# A nanobody interface with a pyridoxamine 5'-phosphate oxidase domain protein

The target was a bacterial pyridoxamine 5'-phosphate oxidase N-terminal domain-containing protein.

Target sequence: MSDEQASEADSADYEDVTDWWLDEESEEAMLAAQAECTFIWANKEGWPVGVIMSFIWRQGRFWLTASSQRARIAAVRRDPRVCIVVTSTGAAGVPQRQTVTYKGICRLHDDDETKVWFYPELAAALHDGEDMQRHFARFLDSPRRVILEVEPTQRISFDGTKQSTATAAWIEGSR

Starting nanobody, numbered sequentially along its chain: QVQLQESGGGLVQPGGSLRLSCAASGTIDSLDFMGWYRQAPGKERELVASILDDGSTDYAESVEGRFTISRDNVKNTLYLQMNSLKPEDTAMYYCRDFDDASWGQGTQVTVSS

In silico complex, binder last:
């Protein structure tokens, strides 16, 4: 079946999602502006389970935190494969309808070297004011808390602004 | 995802007291870092009190000495005892588990003569 016509771009195919991938700059801007993601793991029965978590995007990796007593921590010790979804919803200063899905490998940290930079950086991302940030960072550093580092291994992205533009051009070109 | 339900808000005169409750449920075994936030109209949410599972607490300067945070780990319930209430304490009050980024519906506290 050969249906690719070197056909004109007179009408962009709005069902072809490869035309609407986020470029690298848009992806970085969204990840820098957004503070929340969906964090997804596999439970013991193999079902995907997801929760909303705060995160830092730093040097190509996601950094998050939870108490070691949470089911998500036992799950990633058992199987470090996770999925993270980030959208532009609620993120100031970035275009709407952007999303990225990452498959990744999660590693856990409880060492002081990681804590010394991560807790203050997370507190600064979540709160204004130096006093509030110090208070929050101090309480993050509790005996049972661990830090999650997710290294992305595969991504799927979508830029809804490109889809909207292509649909409008298609309608005009179809006269 | 932890599910949180706040209650105990209401209308109270300046100088009065209220006790807020937050029932936690869901697929959790134990919570660690919890807190109470408040949001007045037109303002951002602010953290007013925090507690760890070992009982350590901290407070925003504006409420220290007047508010007391506590928790009952058997009932999975967080409390905020609010004494000597002032009109500037008027806000929607939310509890939060810091491992999850979701919020409950909150409970309204109104301090008015």
């Amino acid at each position: 079946m050969s249906d690719e016509q070197a056909s004109e771009a007179d009408s962009a195919d709005y069902e072809d999602v490869t035309d609407w991938w986020l470029d690298e700059e848009s992806e970085e801007a969204m990840l820098a502006a957004q503070a929340e993601c969906t964090f997804i793991w596999a439970n013991k029965e193999g079902w995907p389970v997801g929760v909303i978590m705060s995160f830092i995007w730093r040097q190509g990796r996601f950094w998050l935190t939870a108490s070691s007593q949470r089911a998500r921590i036992a799950a990633v010790r058992r199987d470090p494969r996770v999925c993270i979804v980030v959208t532009s919803t609620g993120a100031a200063g970035v275009p709407q309808r952007q999303t990225v899905t990452y498959k990744g490998i999660c590693r856990l940290h409880d060492d002081d070297e990681t804590k010394v930079w991560f807790y203050p950086e997370l507190a600064a991302a979540l709160h204004d004011g130096e006093d509030m940030q110090r208070h929050f960072a101090r309480f993050l550093d509790s005996p049972r808390r661990v830090i999650l580092e997710v290294e992305p291994t595969q991504r799927i992205s979508f830029d809804g602004t490109k889809q909207s533009t292509a649909t409008a051009a298609w309608i005009e070109g179809s006269r | 995802q932890v599910q949180l339900q706040e209650s105990g808000g209401g209308l109270v005169q300046p100088g009065g007291s209220l006790r807020l409750s937050c029932a936690a449920s869901g697929t959790i075994d134990s919570l660690d870092f919890m807190g109470w936030y408040r949001q007045a109209p037109g303002k951002e949410r602010e953290l007013v009190a925090s507690i760890l599972d070992d009982g350590s607490t901290d407070y925003a300067e504006s409420v220290e000495g007047r508010f007391t945070i506590s928790r009952d780990n058997v009932k999975n319930t967080l409390y905020l005892q609010m004494n000597s209430l002032k009109p500037e304490d008027t806000a929607m009050y939310y509890c939060r588990d810091f491992d999850d980024a979701s919020w409950g519906q909150g409970t309204q506290v109104t301090v008015s003569s």

All structures and effects on binding described here came from computation, and none was measured.

## CDR1 and CDR2

Trial 1 changed the nanobody's serine 50 to aspartate and aspartate 58 to phenylalanine, and predicted affinity increased. Asp50 kept the serine's hydrogen bond to target His135 and its packing on Phe139. Phe58 gave up a hydrogen bond to target His135 and a salt bridge to Arg138, and lay against Met132 and His135. A ring may suit this largely nonpolar helical surface, although the two changes were not separated. This variant became the template, the design on which further changes were made.

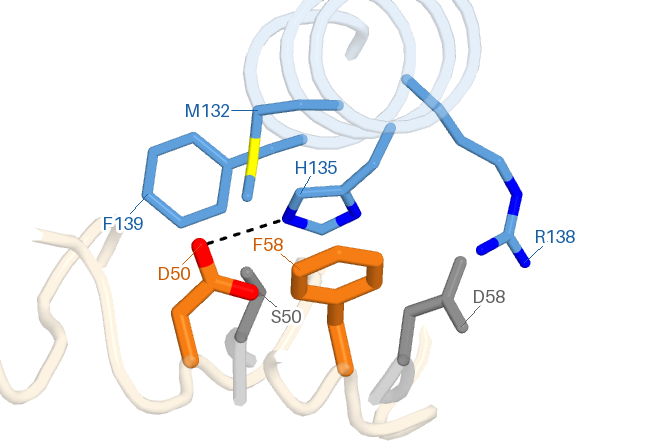
Aspartate 58 to phenylalanine and serine 50 to aspartate near target Met132, His135, Arg138 and Phe139, with old side chains gray, new ones orange and target residues blue. Throughout, dashed lines are the polar contacts of just the one model drawn; only those that persist from model to model count as bonds in the text.

In trial 2, phenylalanine 33 to leucine alone gave a better predicted binder. The ring had touched target Ser67, Phe139, Ser142 and Arg145, whereas leucine packed on Phe136 and Phe139. Next door, binder Asp32 traded a salt bridge to target Arg144 for one to Arg145 and a hydrogen bond to Ser142. The smaller side chain probably fitted the aromatic patch while leaving room for these polar contacts. Leu33 joined the template.

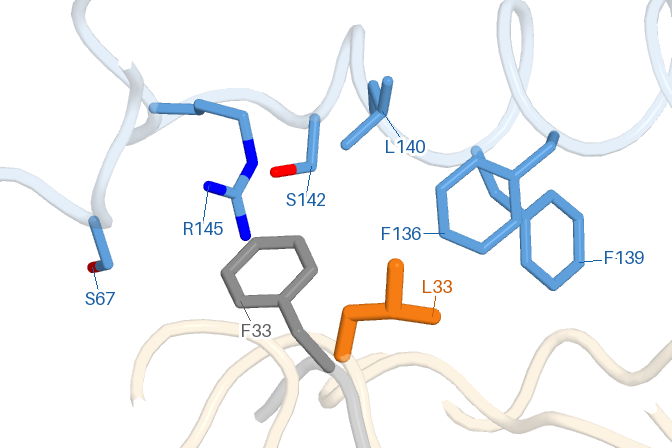
Phenylalanine 33 to leucine, with target Ser67, Phe136, Phe139, Leu140, Ser142 and Arg145.

## CDR3 and the aromatic contacts

Trial 3 combined aspartate 99 to asparagine with aspartate 100 to arginine, and predicted affinity decreased sharply. In the template's CDR3, Asp99 formed salt bridges to target Arg70 and Arg145 and hydrogen-bonded to the backbone of Ser67, while Asp100 paired with Arg70 and Arg72. The variant could not be placed reliably. Removing two negative charges and adding a positive one beside three arginines was a likely cause.

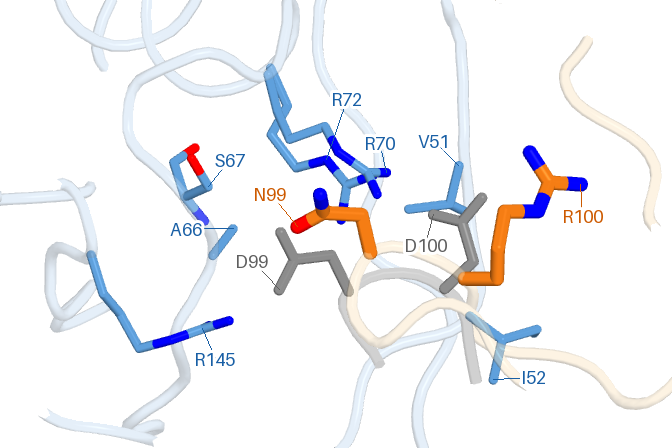
Aspartate 99 to asparagine and aspartate 100 to arginine, laid onto the earlier design's pose near target Ser67, Arg70, Arg72 and Arg145.

With phenylalanine 98 to aspartate and aspartate 100 to leucine in trial 4, the modelled interface deteriorated greatly, and no dependable binding geometry emerged. Binder Phe98 had rested on target Leu126, Phe136 and Leu140, where a carboxylate would shed water without finding a partner. The salt bridges of Asp100 were removed too, so the blame could not be apportioned.

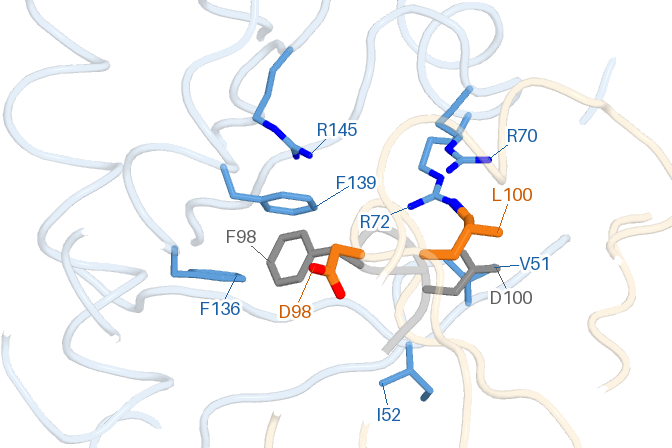
Phenylalanine 98 to aspartate and aspartate 100 to leucine, with target Arg70, Arg72, Phe136 and Phe139.

Trial 5 changed leucine 33 to histidine and phenylalanine 58 to tyrosine, leaving predicted affinity essentially unchanged. His33 still packed on target Phe136 and Phe139, and Tyr58 on Met132, His135 and Phe139. Both sites seemed to accept some polarity in a ring that preserved the packing. The template kept Leu33 and Phe58.

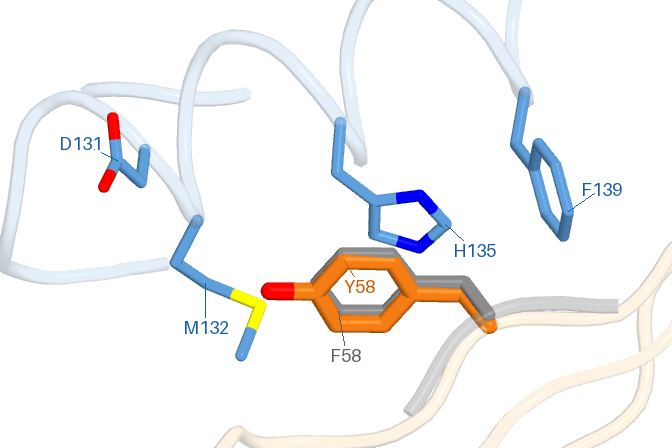
Phenylalanine 58 to tyrosine, with target Asp131, Met132, His135 and Phe139.

Trial 6 paired phenylalanine 58 to tyrosine with phenylalanine 98 to arginine and produced a much poorer predicted binder, whose position on the target was uncertain. Since Tyr58 had been tolerated in trial 5, suspicion fell on Arg98. Like aspartate before it, arginine brought a charge to the hydrophobic site formed by target Leu126, Phe136 and Leu140.

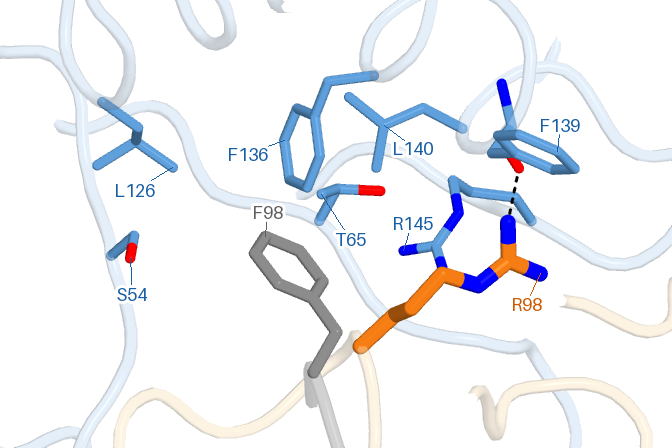
Phenylalanine 98 to arginine, with target Leu126, Phe136, Phe139, Leu140 and Arg145.

## Around target Phe139 and the arginines

In trial 7, aspartate 32 to glutamate and leucine 52 to phenylalanine decreased predicted affinity substantially. Glu32 kept the bonds to target Ser142 and Arg145, and Phe52 still touched Phe139. However, binder Asp50 and Phe58 both lost their packing on Phe139. The larger residue at 52 may have crowded its neighbors off this shared ring, though the longer acid could also have contributed.

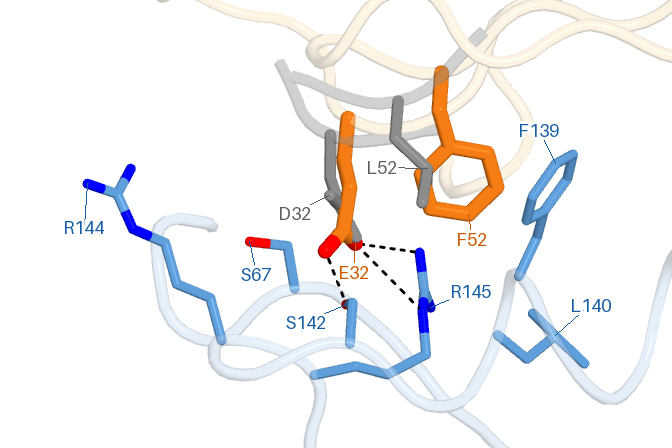
Aspartate 32 to glutamate and leucine 52 to phenylalanine, with target Phe139, Ser142, Arg144 and Arg145.

Trial 8 introduced threonine 57 to glutamate and aspartate 99 to glycine, and the modelled interface deteriorated severely. Thr57 had only grazed target Phe139, and Glu57 found no stable partner. Gly99 retained the backbone hydrogen bond to target Arg72 but lost the two salt bridges, the bond to Ser67 and the packing on Ala66 and Arg70. The backbone contact was apparently no substitute for the carboxylate. The template again stood.

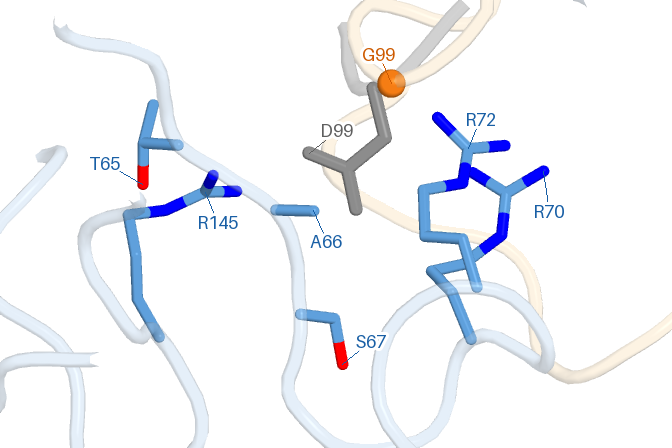
Aspartate 99 to glycine, with target Ala66, Ser67, Arg70, Arg72 and Arg145.

Serine 56 to leucine and aspartate 99 to threonine, in trial 9, made a far poorer predicted binder with no trustworthy pose. Binder Ser56 had made only marginal contact with target Phe139, so position 99 was the likelier source. Threonine can form hydrogen bonds, but it has no charge with which to hold target Arg70 and Arg145.

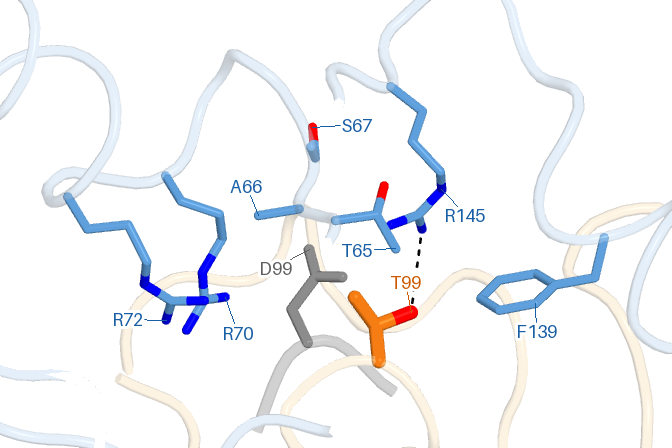
Aspartate 99 to threonine, with target Ser67, Arg70, Arg72 and Arg145.

## The strand contact and the flanking loops

Trial 10 changed aspartate 32 to serine and alanine 101 to tyrosine, and predicted affinity decreased markedly. Ser32 lost the bonds to target Ser142 and Arg145. Binder Ala101 had fitted against target Glu36, Ile52 and Met53, its backbone hydrogen-bonded to that of Ile52. Tyr101 gained a hydrogen bond to Glu36 but lost both the backbone bond and the Met53 contact, suggesting that its bulk prevented a close approach to the strand. Either change could have been costly.

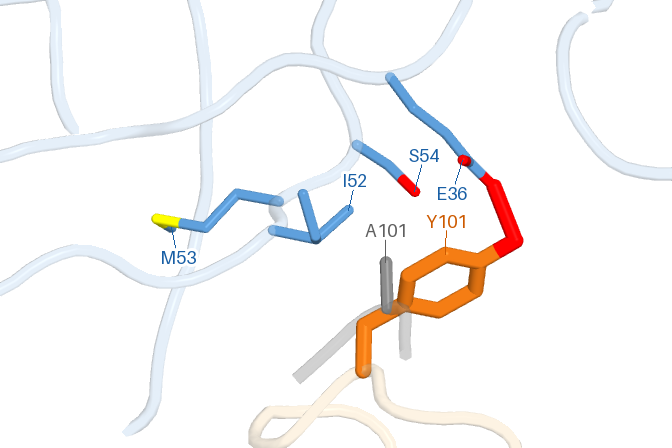
Alanine 101 to tyrosine, with target Glu36, Ile52, Met53 and Ser54.

In trial 11, aspartate 29 to glutamate together with leucine 52 to phenylalanine gave a much poorer predicted binder. Asp29 had only brushed the target around Gln69 and Arg70, and Glu29 made no lasting contact. Phe52 stayed on target Phe139, but binder Asp50 again lost that ring, and Asp32 lost its bond to target Ser142. The repeated pattern strengthened the inference that phenylalanine was too large here.

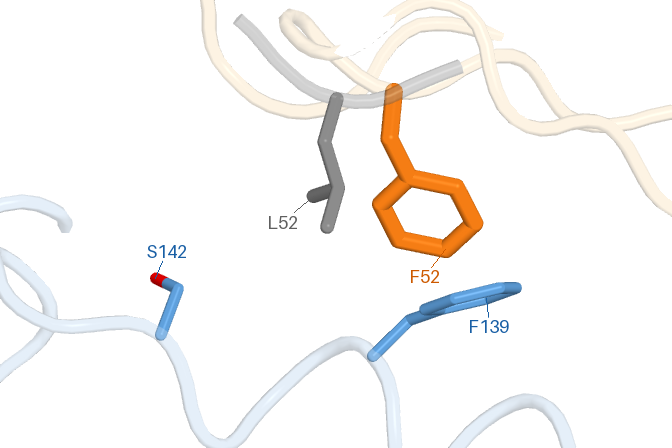
Leucine 52 to phenylalanine, with target Phe139 and Ser142.

When trial 12 changed leucine 33 to asparagine and serine 102 to tryptophan, the modelled interface deteriorated greatly. Asn33 hydrogen-bonded to the backbone of target Phe139 but no longer reached Phe136, and binder Asp32 lost its salt bridge to target Arg145. Trp102 made no steady contact where serine had skimmed target Ile52. A small amide may have covered the aromatic patch less well than leucine or histidine, but the tryptophan's share was unknown.

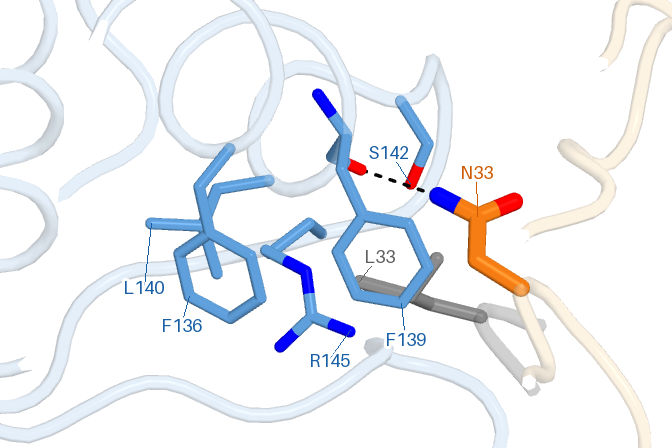
Leucine 33 to asparagine, with target Phe136, Phe139, Leu140, Ser142 and Arg145.

## The helical face and CDR1

Trial 13 made a single change, phenylalanine 58 to arginine, and predicted affinity decreased steeply. Arg58 kept the packing on target Met132, His135 and Phe139, added Phe136, and hydrogen-bonded to the backbone of His135. The contacts alone therefore did not explain the result. One possibility was the cost of partly burying a positive charge without an acidic partner.

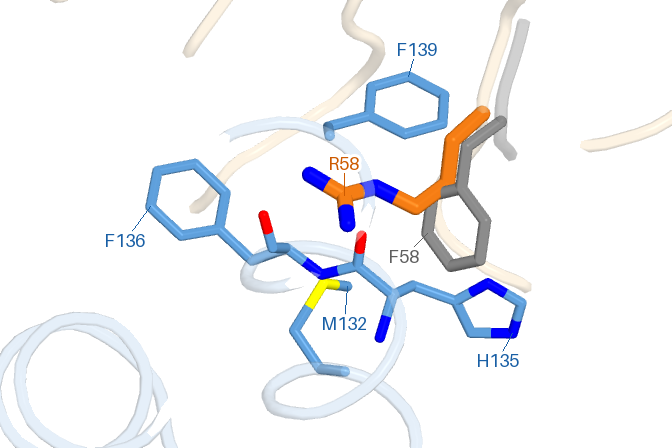
Phenylalanine 58 to arginine, with target Met132, His135, Phe136 and Phe139.

Serine 30 to proline and leucine 33 to proline yielded a poorer predicted binder in trial 14. Pro30 lost the serine's light contact with target Gln69 and Arg70, and Pro33 exchanged Phe136 for Ser142. Binder Asp29 gained a salt bridge to target Arg144, while Asp32 lost its bonds to Ser142 and Arg145. Proline restricts the backbone, and the pair probably reshaped CDR1 into a less favorable arrangement.

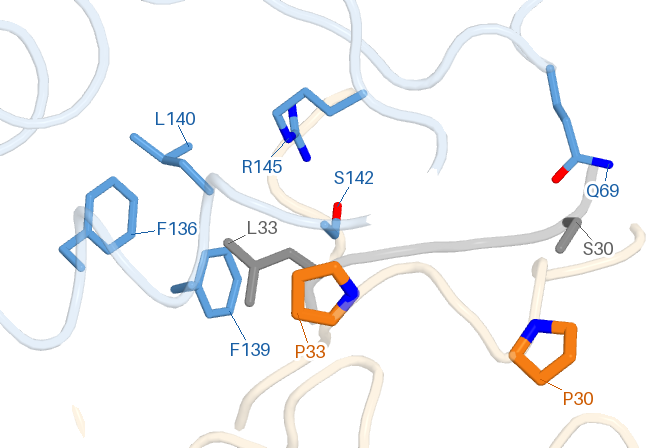
Leucine 33 to proline and serine 30 to proline, with target Gln69, Phe136, Phe139, Ser142 and Arg145.

## CDR3 and its neighboring loops

Trial 15 combined aspartate 99 to tyrosine with alanine 101 to tyrosine, and the modelled interface deteriorated drastically. No reliable pose was obtained. The changes removed the charge facing target Arg70 and Arg145 and put large rings at two closely packed positions, so lost attraction and crowding were both plausible.

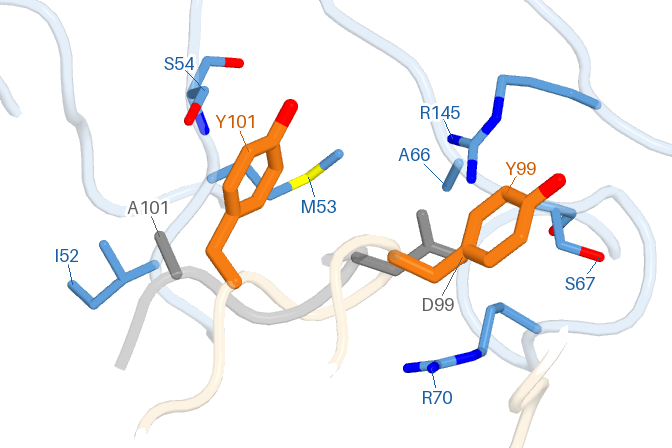
Aspartate 99 to tyrosine and alanine 101 to tyrosine, laid onto the earlier design's pose near target Ile52, Met53, Ser67, Arg70 and Arg145.

In trial 16, serine 30 to glycine and aspartate 99 to alanine decreased predicted affinity heavily, again leaving the placement unresolved. Binder Ser30 had been peripheral, whereas Asp99 had bridged two target arginines. Alanine was too small to cause crowding, which pointed toward the missing carboxylate.

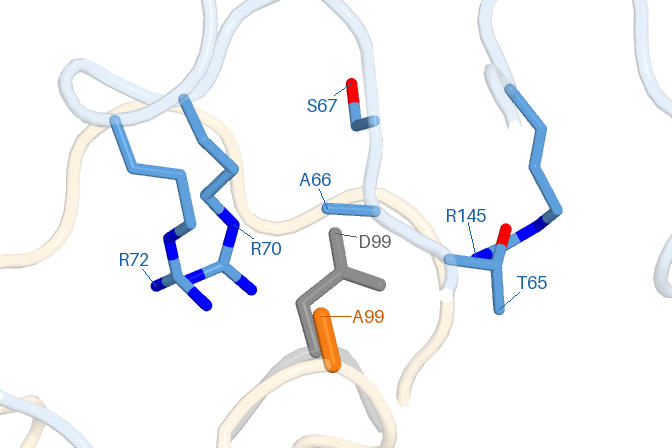
Aspartate 99 to alanine, with target Ala66, Ser67, Arg70, Arg72 and Arg145.

Trial 17, leucine 52 to threonine with alanine 101 to tyrosine, gave a far poorer predicted binder. Thr52 kept contact with target Phe139. Tyr101 packed on target Glu36 and Ile52 but, as in trial 10, lacked the Met53 contact and the backbone bond to Ile52. This recurring loss implicated the tyrosine without clearing the threonine.

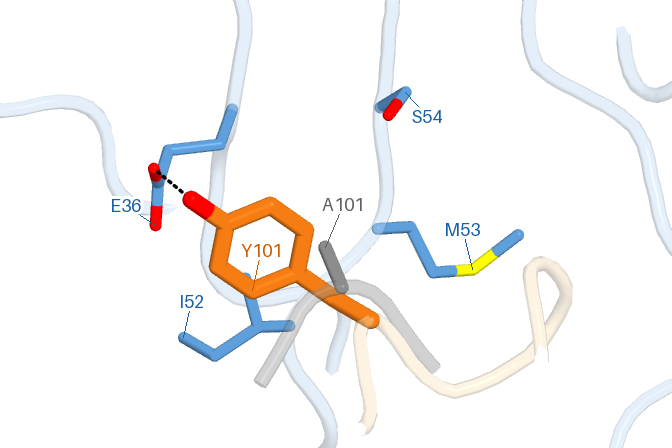
Alanine 101 to tyrosine, with target Glu36, Ile52, Met53 and Ser54.

Trial 18 changed threonine 57 to phenylalanine and aspartate 100 to asparagine, and the modelled interface improved. Phe57, like threonine, only grazed target Phe139. Asn100 gave up the salt bridges to target Arg70 and Arg72 and lightly touched Val51 and Ile52. These contacts did not account for the gain, and neither change was tested alone. The salt bridges at 100 were nevertheless dispensable in this pairing, which suggested that trials 3 and 4 had suffered from more than their loss. Both changes were kept.

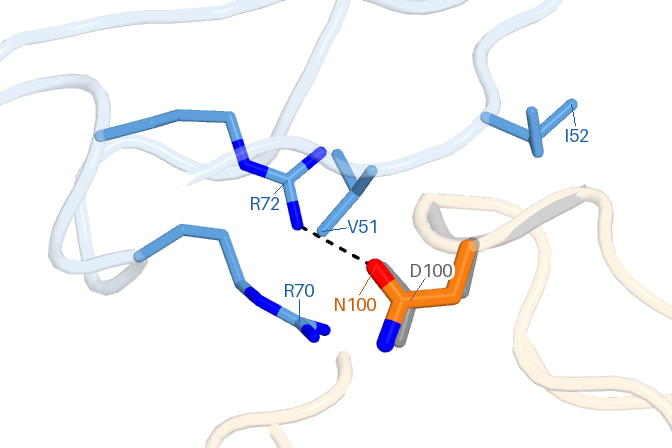
Aspartate 100 to asparagine, with target Val51, Ile52, Arg70 and Arg72.

## What the target asks of a binder

The design from trial 18 was the best overall, a far better predicted binder than the start, with a confidently modelled interface. It carried Leu33, Asp50, Phe57, Phe58 and Asn100.

Final sequence: QVQLQESGGGLVQPGGSLRLSCAASGTIDSLDLMGWYRQAPGKERELVADILDDGSFFYAESVEGRFTISRDNVKNTLYLQMNSLKPEDTAMYYCRDFDNASWGQGTQVTVSS

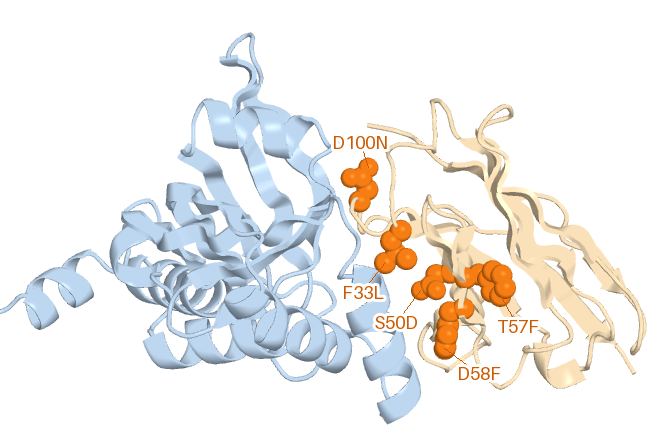
The whole final complex, with the target pale blue, the binder pale orange and side chains that differ from the start as orange spheres.

In CDR3, the predictions favored three adjacent kinds of contact. Binder Phe98 supplied a hydrophobic ring for target Leu122, Leu126, Phe136 and Leu140. Asp99 supplied a carboxylate for target Arg70 and Arg145, and the small Ala101 allowed backbone pairing with target Ile52. Every variant that replaced one of these three was a much poorer predicted binder, although each also carried a second change. Position 100 did not need to be acidic.

Around target Phe139, the predictions favored leucine at binder positions 33 and 52 and an uncharged ring at 58, with His33 and Tyr58 tolerated together. The best design also used Asp50 to bond with target His135, and Asp32 to engage Ser142 and Arg145.

The models argued against charge at binder position 98, loss of the acid at 99, arginine at 58, large rings at 52 or 101, and paired prolines in CDR1. An added hydrogen bond was no assurance of higher predicted affinity when it came with displaced neighbors or an unpaired charge.